# Mutations at the interface between a minibinder and thioredoxin

The target was thioredoxin from Candidatus Fermentithermobacillaceae bacterium.

Target sequence: MANWSEPTKPSGGRRFQAMGLAMILAFVGFWYLWEARLSRTENPGSQVVDVSPDALSEMLEQGKPIVLEFYTNGCPWCDAIEPELERLSQNYGKQIIVAKMNAEKYYVEAGKYRISGVPALVLIDADGSALAIASGYREFDEIVEILKNYEFIK

Starting binder sequence: DYWYGPNERQFREKYPRLYRLIRRLLRLARRSREGRRYAFFRLATLYAYYRARGDRPAAAQIEYYLRRYFLQ

Predicted starting complex, target first:
């Protein structure tokens, strides 16, 4: 075991240590449930548009490239990437469309893009061609770099 | 889990020592009840730390381990 702070045994009795663990577990459990509730209800601002395949097809008529995130409910990294995508939409919404699609609900469409994990970002050219898929969490600066490489944004 | 593999790979690359620690904690959790309690405490503490730091992807990875191995 590494020595960087192998926990020294606490000096307290087992009963105090067990009580401490129980309180920490209760706090973490409460925090987790509170966070899940907050994420569900407290994100009302400029949200990434949740689309169906039909809505996606209609968006292509705008003549802009699309950054499409595939997500599933209960995906912690999908929750984590949402602020990054919101920031992308806010900063580059004139040049691109940022949207998301539930891969469980629209599994046939996800299959057409060969989605094998979430979150996944599909880079769709203005003509509807899927140019690339970026799997896994990506932060705003990384997404911007990718989009510049594909000339989606300046 | 294959479905989330790219996220775990990113975490391993960014935090290789922490990833190895977590793997040891998960192994310890399988060996005994006391090992399981210790591992849960350590992961919960790590989760809180990365949440407080605003490291969303690291916190998401730790949350996944907690849900997958302890809270389901």
């Amino acid at each position: 075991m590494a020595n960087w702070s192998e926990p020294t045994k606490p000096s307290g009795g087992r009963r105090f240590q067990a009580m401490g663990l129980a309180m920490i577990l209760a706090f973490v459990g409460f925090w987790y449930l509170w966070e899940a509730r907050l994420s569900r209800t407290e994100n009302p601002g400029s949200q990434v548009v949740d689309v169906s395949p039909d809505a996606l097809s209609e968006m292509l008529e705008q003549g802009k490239p699309i950054v499409l995130e595939f997500y599933t409910n209960g995906c912690p990294w999908c929750d984590a990437i949402e602020p990054e995508l919101e920031r992308l939409s806010q900063n580059y919404g004139k040049q691109i469309i940022v949207a998301k699609m539930n891969a469980e609900k629209y599994y046939v469409e996800a299959g057409k893009y060969r989605i094998s994990g979430v979150p996944a970002l599909v880079l769709i050219d203005a003509d509807g061609s899927a140019l690339a898929i970026a799997s896994g969490y990506r932060e705003f600066d990384e997404i911007v770099e990718i989009l510049k490489n594909y000339e989606f944004i300046k | 889990d294959y479905w989330y593999g790219p996220n775990e790979r990113q975490f391993r690359e960014k935090y290789p020592r922490l990833y190895r620690l977590i793997r040891r904690l998960l192994r310890l959790a399988r060996r005994s009840r006391e090992g399981r309690r210790y591992a849960f405490f350590r992961l919960a503490t790590l989760y809180a730390y990365y949440r407080a730091r605003g490291d969303r992807p690291a916190a998401a990875q730790i949350e996944y381990y907690l849900r997958r191995y302890f809270l389901q």

All structures and effects on binding described here were predicted by computer rather than measured.

## The start of helix 4 and the N-terminal loop

The first design carried P57G in the binder's helix 4, where the proline had rested against target Y137. The mutation was predicted to boost binding. The glycine only grazed target W77 and Y137, but the binder shifted, bringing its R56 against Y137 and its K14 into a salt bridge with target E139. Binder D55 also approached E139, a like charge. Removing the ring probably let the binder settle more favorably. This design became the reference, the best so far, on which further mutations were made and judged.

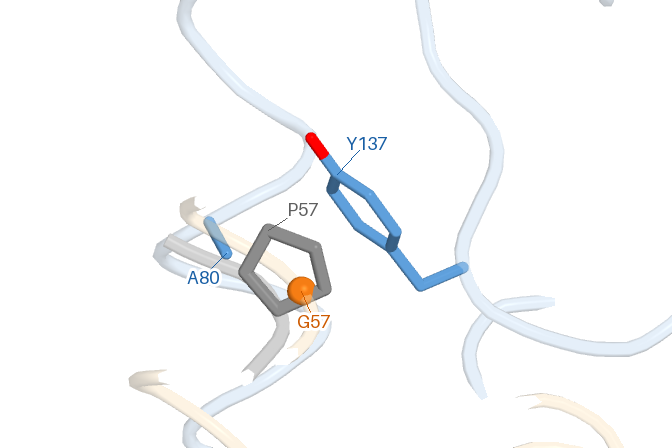
P57G beside target A80 and Y137, with the old side chain in gray, the new residue in orange and target residues in blue. Each close-up shows one of several predicted models, with close polar atoms joined by dashes; the discussion ignores those that don't recur across predictions.

W3K replaced a tryptophan in the binder's N-terminal loop that lay along target I115, S116, G117 and V118, with a main-chain hydrogen bond to V118. The result was a large predicted loss. The binder could no longer be placed reliably, perhaps because a flexible, charged lysine could not cover this target loop as the broad indole had.

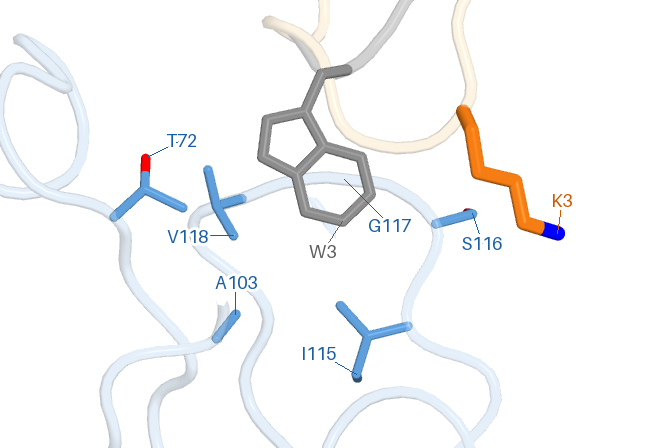
W3K overlaid on the reference pose, with target T72, A103 and I115 through V118.

## Helices 4 and 1 around target W77

Binder R67, in helix 4, had only brushed target G74 and P76, and the next design introduced R67Y. This was predicted to diminish binding. The tyrosine lay against target W34, while binder F41 met target M23, binder Y47 met target F30, and binder E63 formed a salt bridge with target R37. These added contacts did not explain the loss.

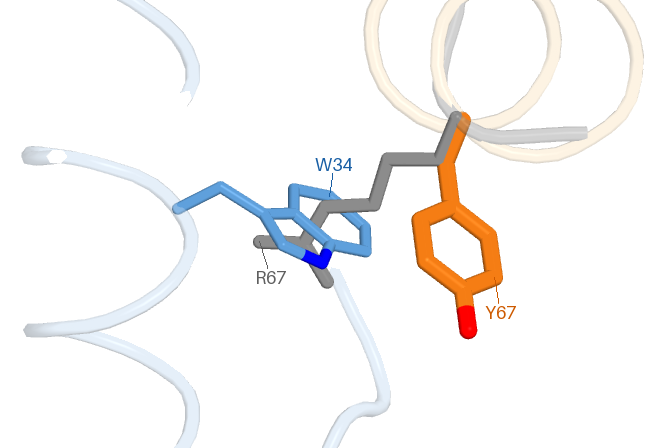
R67Y and target W34, with the reference binder overlaid on the new pose.

In the same helix, Q61F replaced a glutamine that leaned on target W77. Predicted binding diminished sharply. No dependable bound arrangement emerged, suggesting that a rigid phenyl ring fitted poorly where a slimmer, polar side chain had been.

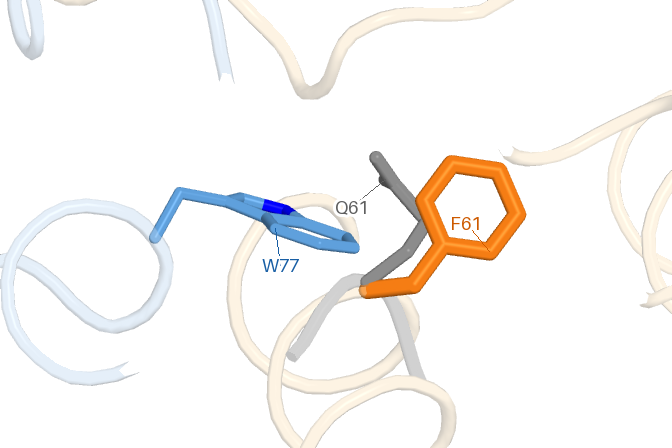
Q61F next to target W77.

N7P altered helix 1, where the asparagine touched target W77 and hydrogen-bonded to the backbone of target V118 and Y137. A large predicted loss followed, and the binder's position became uncertain. Proline cannot reproduce the side-chain amide's hydrogen bonds, and it may also have distorted the helix.

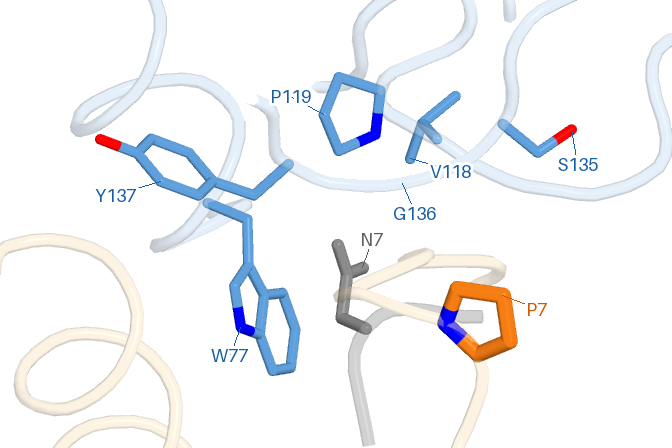
N7P overlaid on the reference pose, among target residues including W77, V118 and Y137.

R56E reversed a charge at the start of helix 4, where the arginine lay across target A80, P83 and Y137 and formed a salt bridge with target E84. It was predicted to diminish binding greatly. The complex had no well-defined geometry, plausibly because attraction to E84 had turned into repulsion.

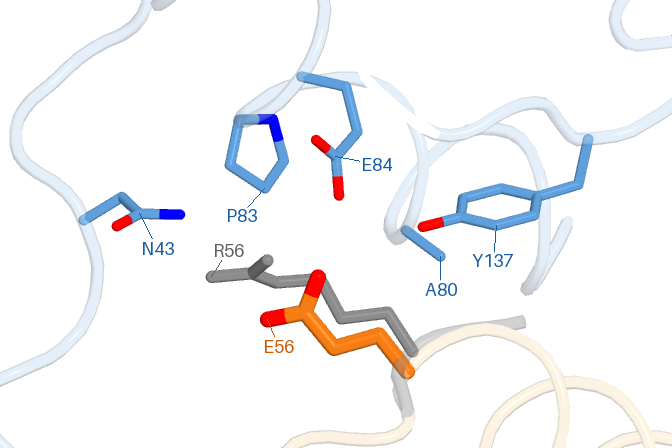
R56E overlaid on the reference pose, with target residues including A80, P83, E84 and Y137.

With N7S, a small polar residue replaced the asparagine that bridged the backbone of target V118 and Y137. The predicted loss was again large, with no reliable placement of the binder. Serine can form hydrogen bonds, but it was probably too short to span the two target loops.

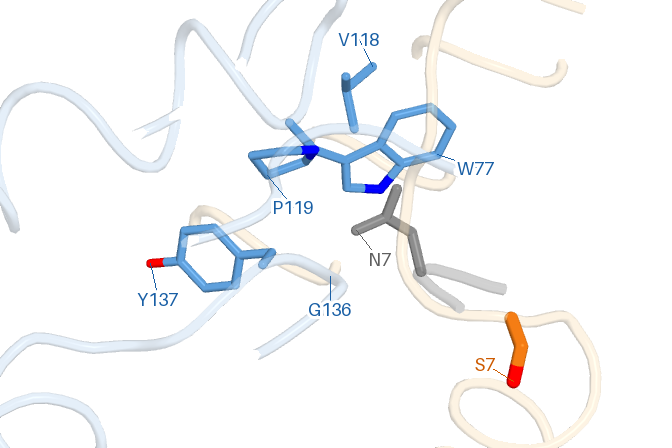
N7S overlaid on the reference pose, with target W77, V118, P119, G136 and Y137.

N7Y put an aromatic ring in the same asparagine's place between target W77, V118 and Y137. This too was predicted to diminish binding severely, and the docking was unresolved. Taken together, proline, serine and tyrosine suggested that the site depended on asparagine's particular length and its ability both to donate and to accept hydrogen bonds.

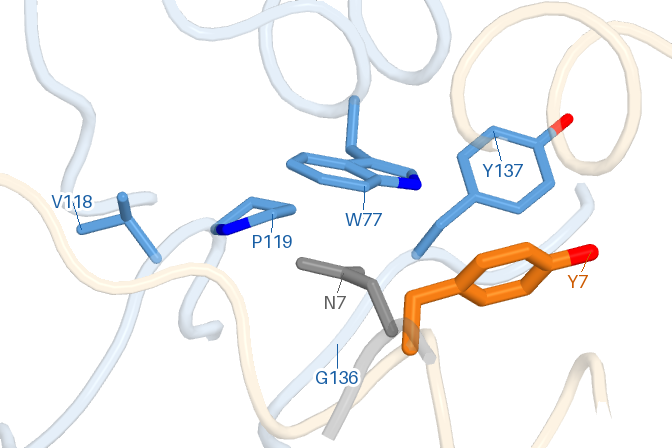
N7Y overlaid on the reference pose, with target W77, V118, P119, G136 and Y137.

## The target surface from C75 to A80, and neighboring Y137

Y4H changed a binder loop tyrosine that nestled against target C75, W77 and V118. It gave a predicted loss. Histidine kept only the W77 contact, the binder moved, and binder Q10 lost its hydrogen bond to the backbone of target Y137. The smaller, more polar ring apparently filled this hydrophobic patch less well.

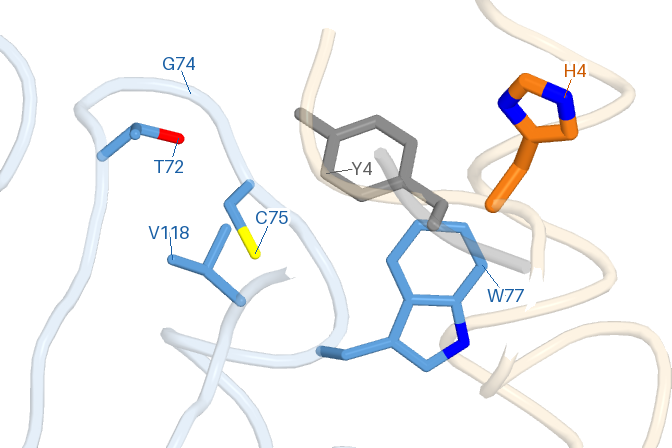
Y4H with target T72, G74, C75, W77 and V118.

Binder A60 sat against target P76 and W77 from within helix 4. Mutating it, as A60P, brought a large predicted loss. No trustworthy complex was obtained. Proline lacks the backbone NH that a helix uses for hydrogen bonding, and its ring may have disturbed a close fit.

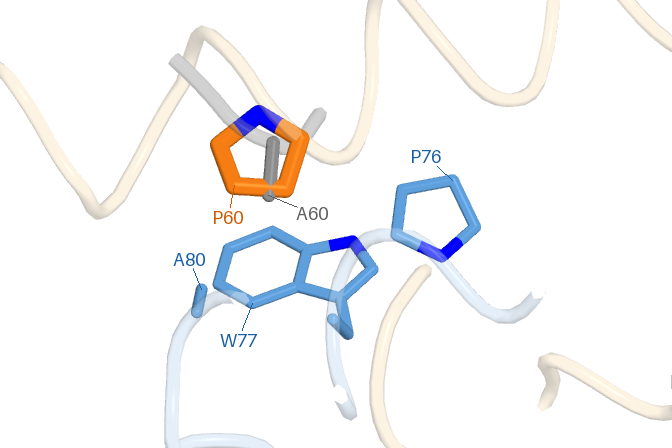
A60P facing target P76, W77 and A80.

G57A added a methyl group to the helix 4 glycine that skimmed target W77 and Y137. Binding was predicted to diminish steeply. The alanine pressed on Y137, the binder shifted, and its D55 moved away from target E139, which by itself should have helped. Both alanine and the original proline contacted Y137 and fared worse than glycine, so a side chain here may have hindered the preferred seating, although the contacts did not explain why alanine cost so much.

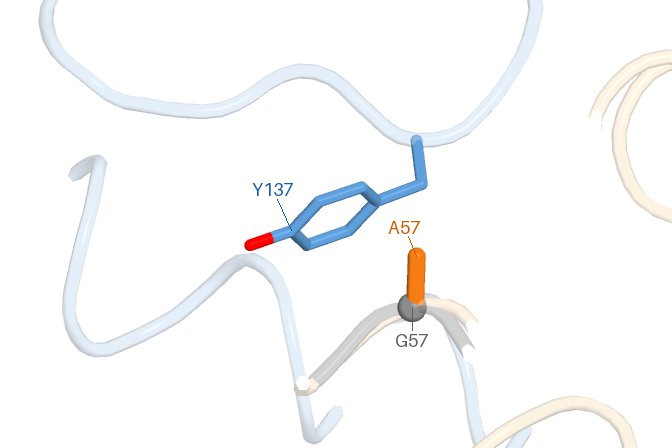
G57A and target Y137, with the reference binder overlaid on the new pose.

A60F introduced an aromatic ring where the alanine's methyl group met target P76 and W77. The predicted loss was large, and the binder found no convincing position. Along with A60P, this implied that helix 4 approached the target closely enough to need a small, helix-compatible residue here.

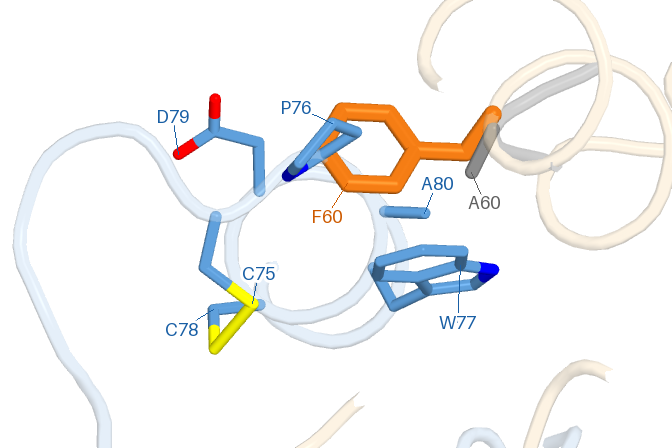
A60F overlaid on the reference pose, with target C75 through A80.

## The charged edges near target E142 and E84

In helix 1, Q10R replaced a glutamine that hydrogen-bonded to the backbone of target Y137. This design gave a predicted gain. Arginine preserved that bond, lay along target G136 and R138, and reached target E142 to form a salt bridge. The extra packing and charge pairing seemingly outweighed its proximity to the positive R138. The reference now carried P57G and Q10R.

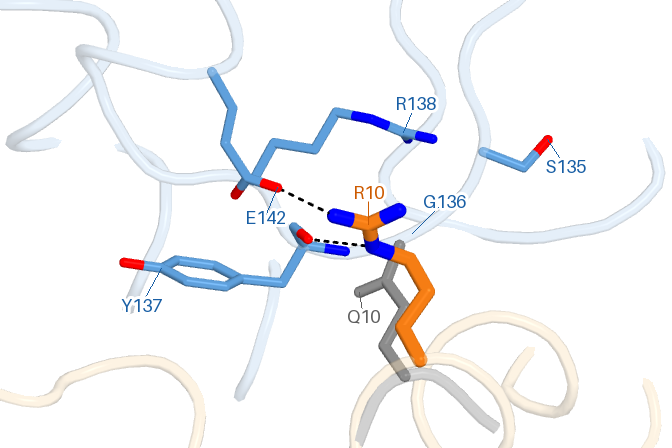
Q10R with target S135, G136, Y137, R138 and E142.

R56E was then made on this new reference, in which the arginine contacted target A80 and P83 and paired with target E84. It was once more predicted to diminish binding greatly. The glutamate had no persistent partner on the target, and the binder moved, losing the hydrogen bonds from its W3 to target V118 and from its R67 to target G74. Such distant effects suggested that binder R56 helped orient the whole interface.

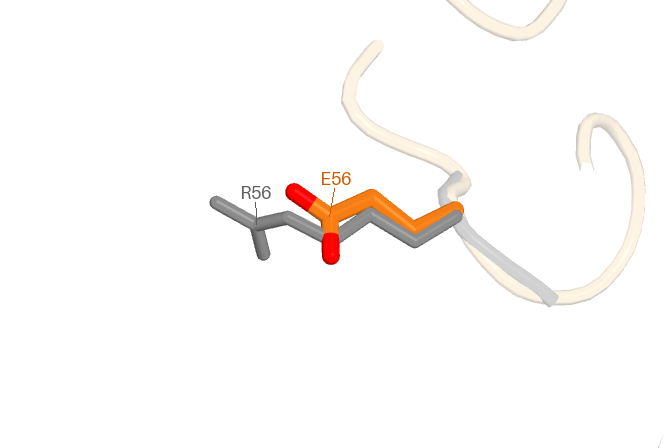
R56E, with the reference binder overlaid on the new pose.

## The N-terminal segment beside target S116 and S135

Y2F removed the hydroxyl from a binder loop tyrosine resting on target S116. Predicted binding was essentially unchanged. The pose shifted and the phenylalanine made only glancing contact with S116, so the hydroxyl and that packing probably contributed little. The mutation was not kept.

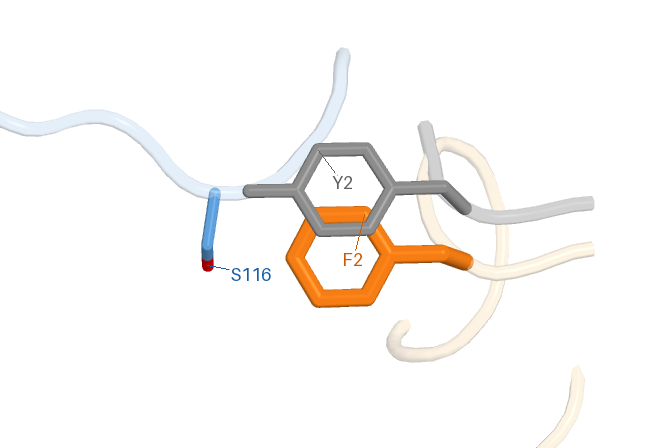
Y2F and target S116, with the reference binder overlaid on the new pose.

Near the start of helix 1, P6E replaced a proline that touched S135 in a target strand. The mutation was predicted to boost binding. Glutamate contacted both S135 and target G136, while binder R10 gave up its G136 contact and, farther away, binder R51 gained a salt bridge with target E35. A more flexible residue may have fitted the strand's end better, though the distant salt bridge could also have contributed. P6E joined the reference.

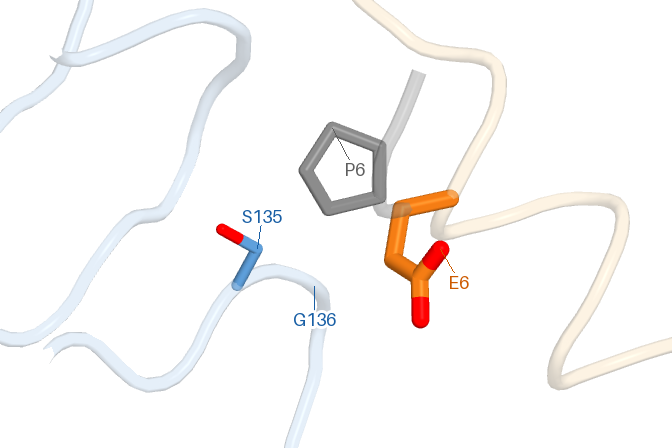
P6E beside target S135 and G136.

## Helix 3 and target F27

T45R lengthened and charged a helix 3 residue that had scarcely reached target F27. There was no appreciable predicted gain or loss. The arginine made no lasting contact with the target, and the salt bridge between binder R51 and target E35 disappeared, suggesting that neither this position nor that pairing was decisive. The reference stayed as it was.

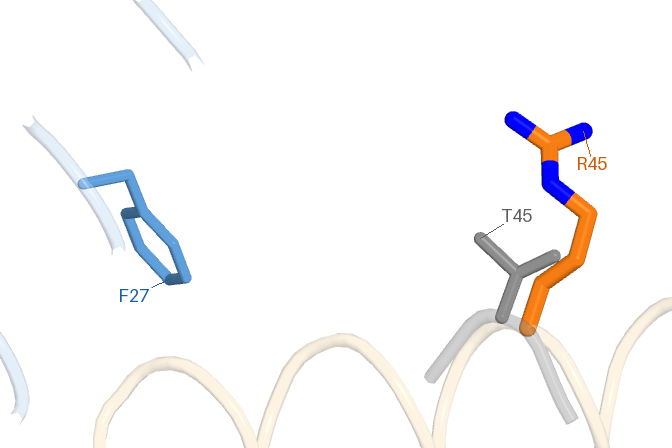
T45R with target F27.

## The whole interface

The best design combined P6E, Q10R and P57G. It showed a large predicted gain over the starting binder, and its interface was modelled with confidence.

Final binder sequence: DYWYGENERRFREKYPRLYRLIRRLLRLARRSREGRRYAFFRLATLYAYYRARGDRGAAAQIEYYLRRYFLQ

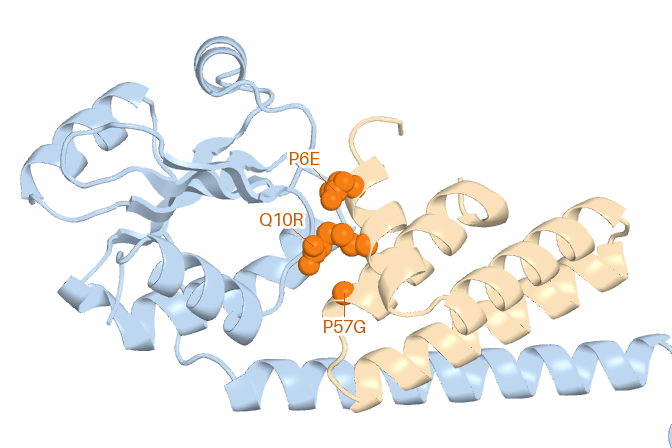
The final complex, with the target in pale blue, the binder in pale orange and the changes P6E, Q10R and P57G as orange spheres.

The predictions favored a binder that surrounded target W77 and engaged the exposed backbone of target V118 and Y137. On the binder's N-terminal side, that meant large aromatics at W3 and Y4 and an asparagine at position 7. Helix 4 did best with glycine at 57, a small alanine at 60 and a polar glutamine at 61, which hydrogen-bonded to target W77 in the final model.

Around this core, the predictions favored arginines at binder positions 10 and 56, pairing with target E142 and E84 respectively, along with glutamate over proline at 6 and arginine over tyrosine at 67. Binder positions 2 and 45 tolerated the mutations tried. The changes to avoid were adding a side chain at 57, placing bulky rings at 60 or 61 or proline at 60, making 56 acidic, and giving up the binder's N7 amide or its large rings at 3 and 4.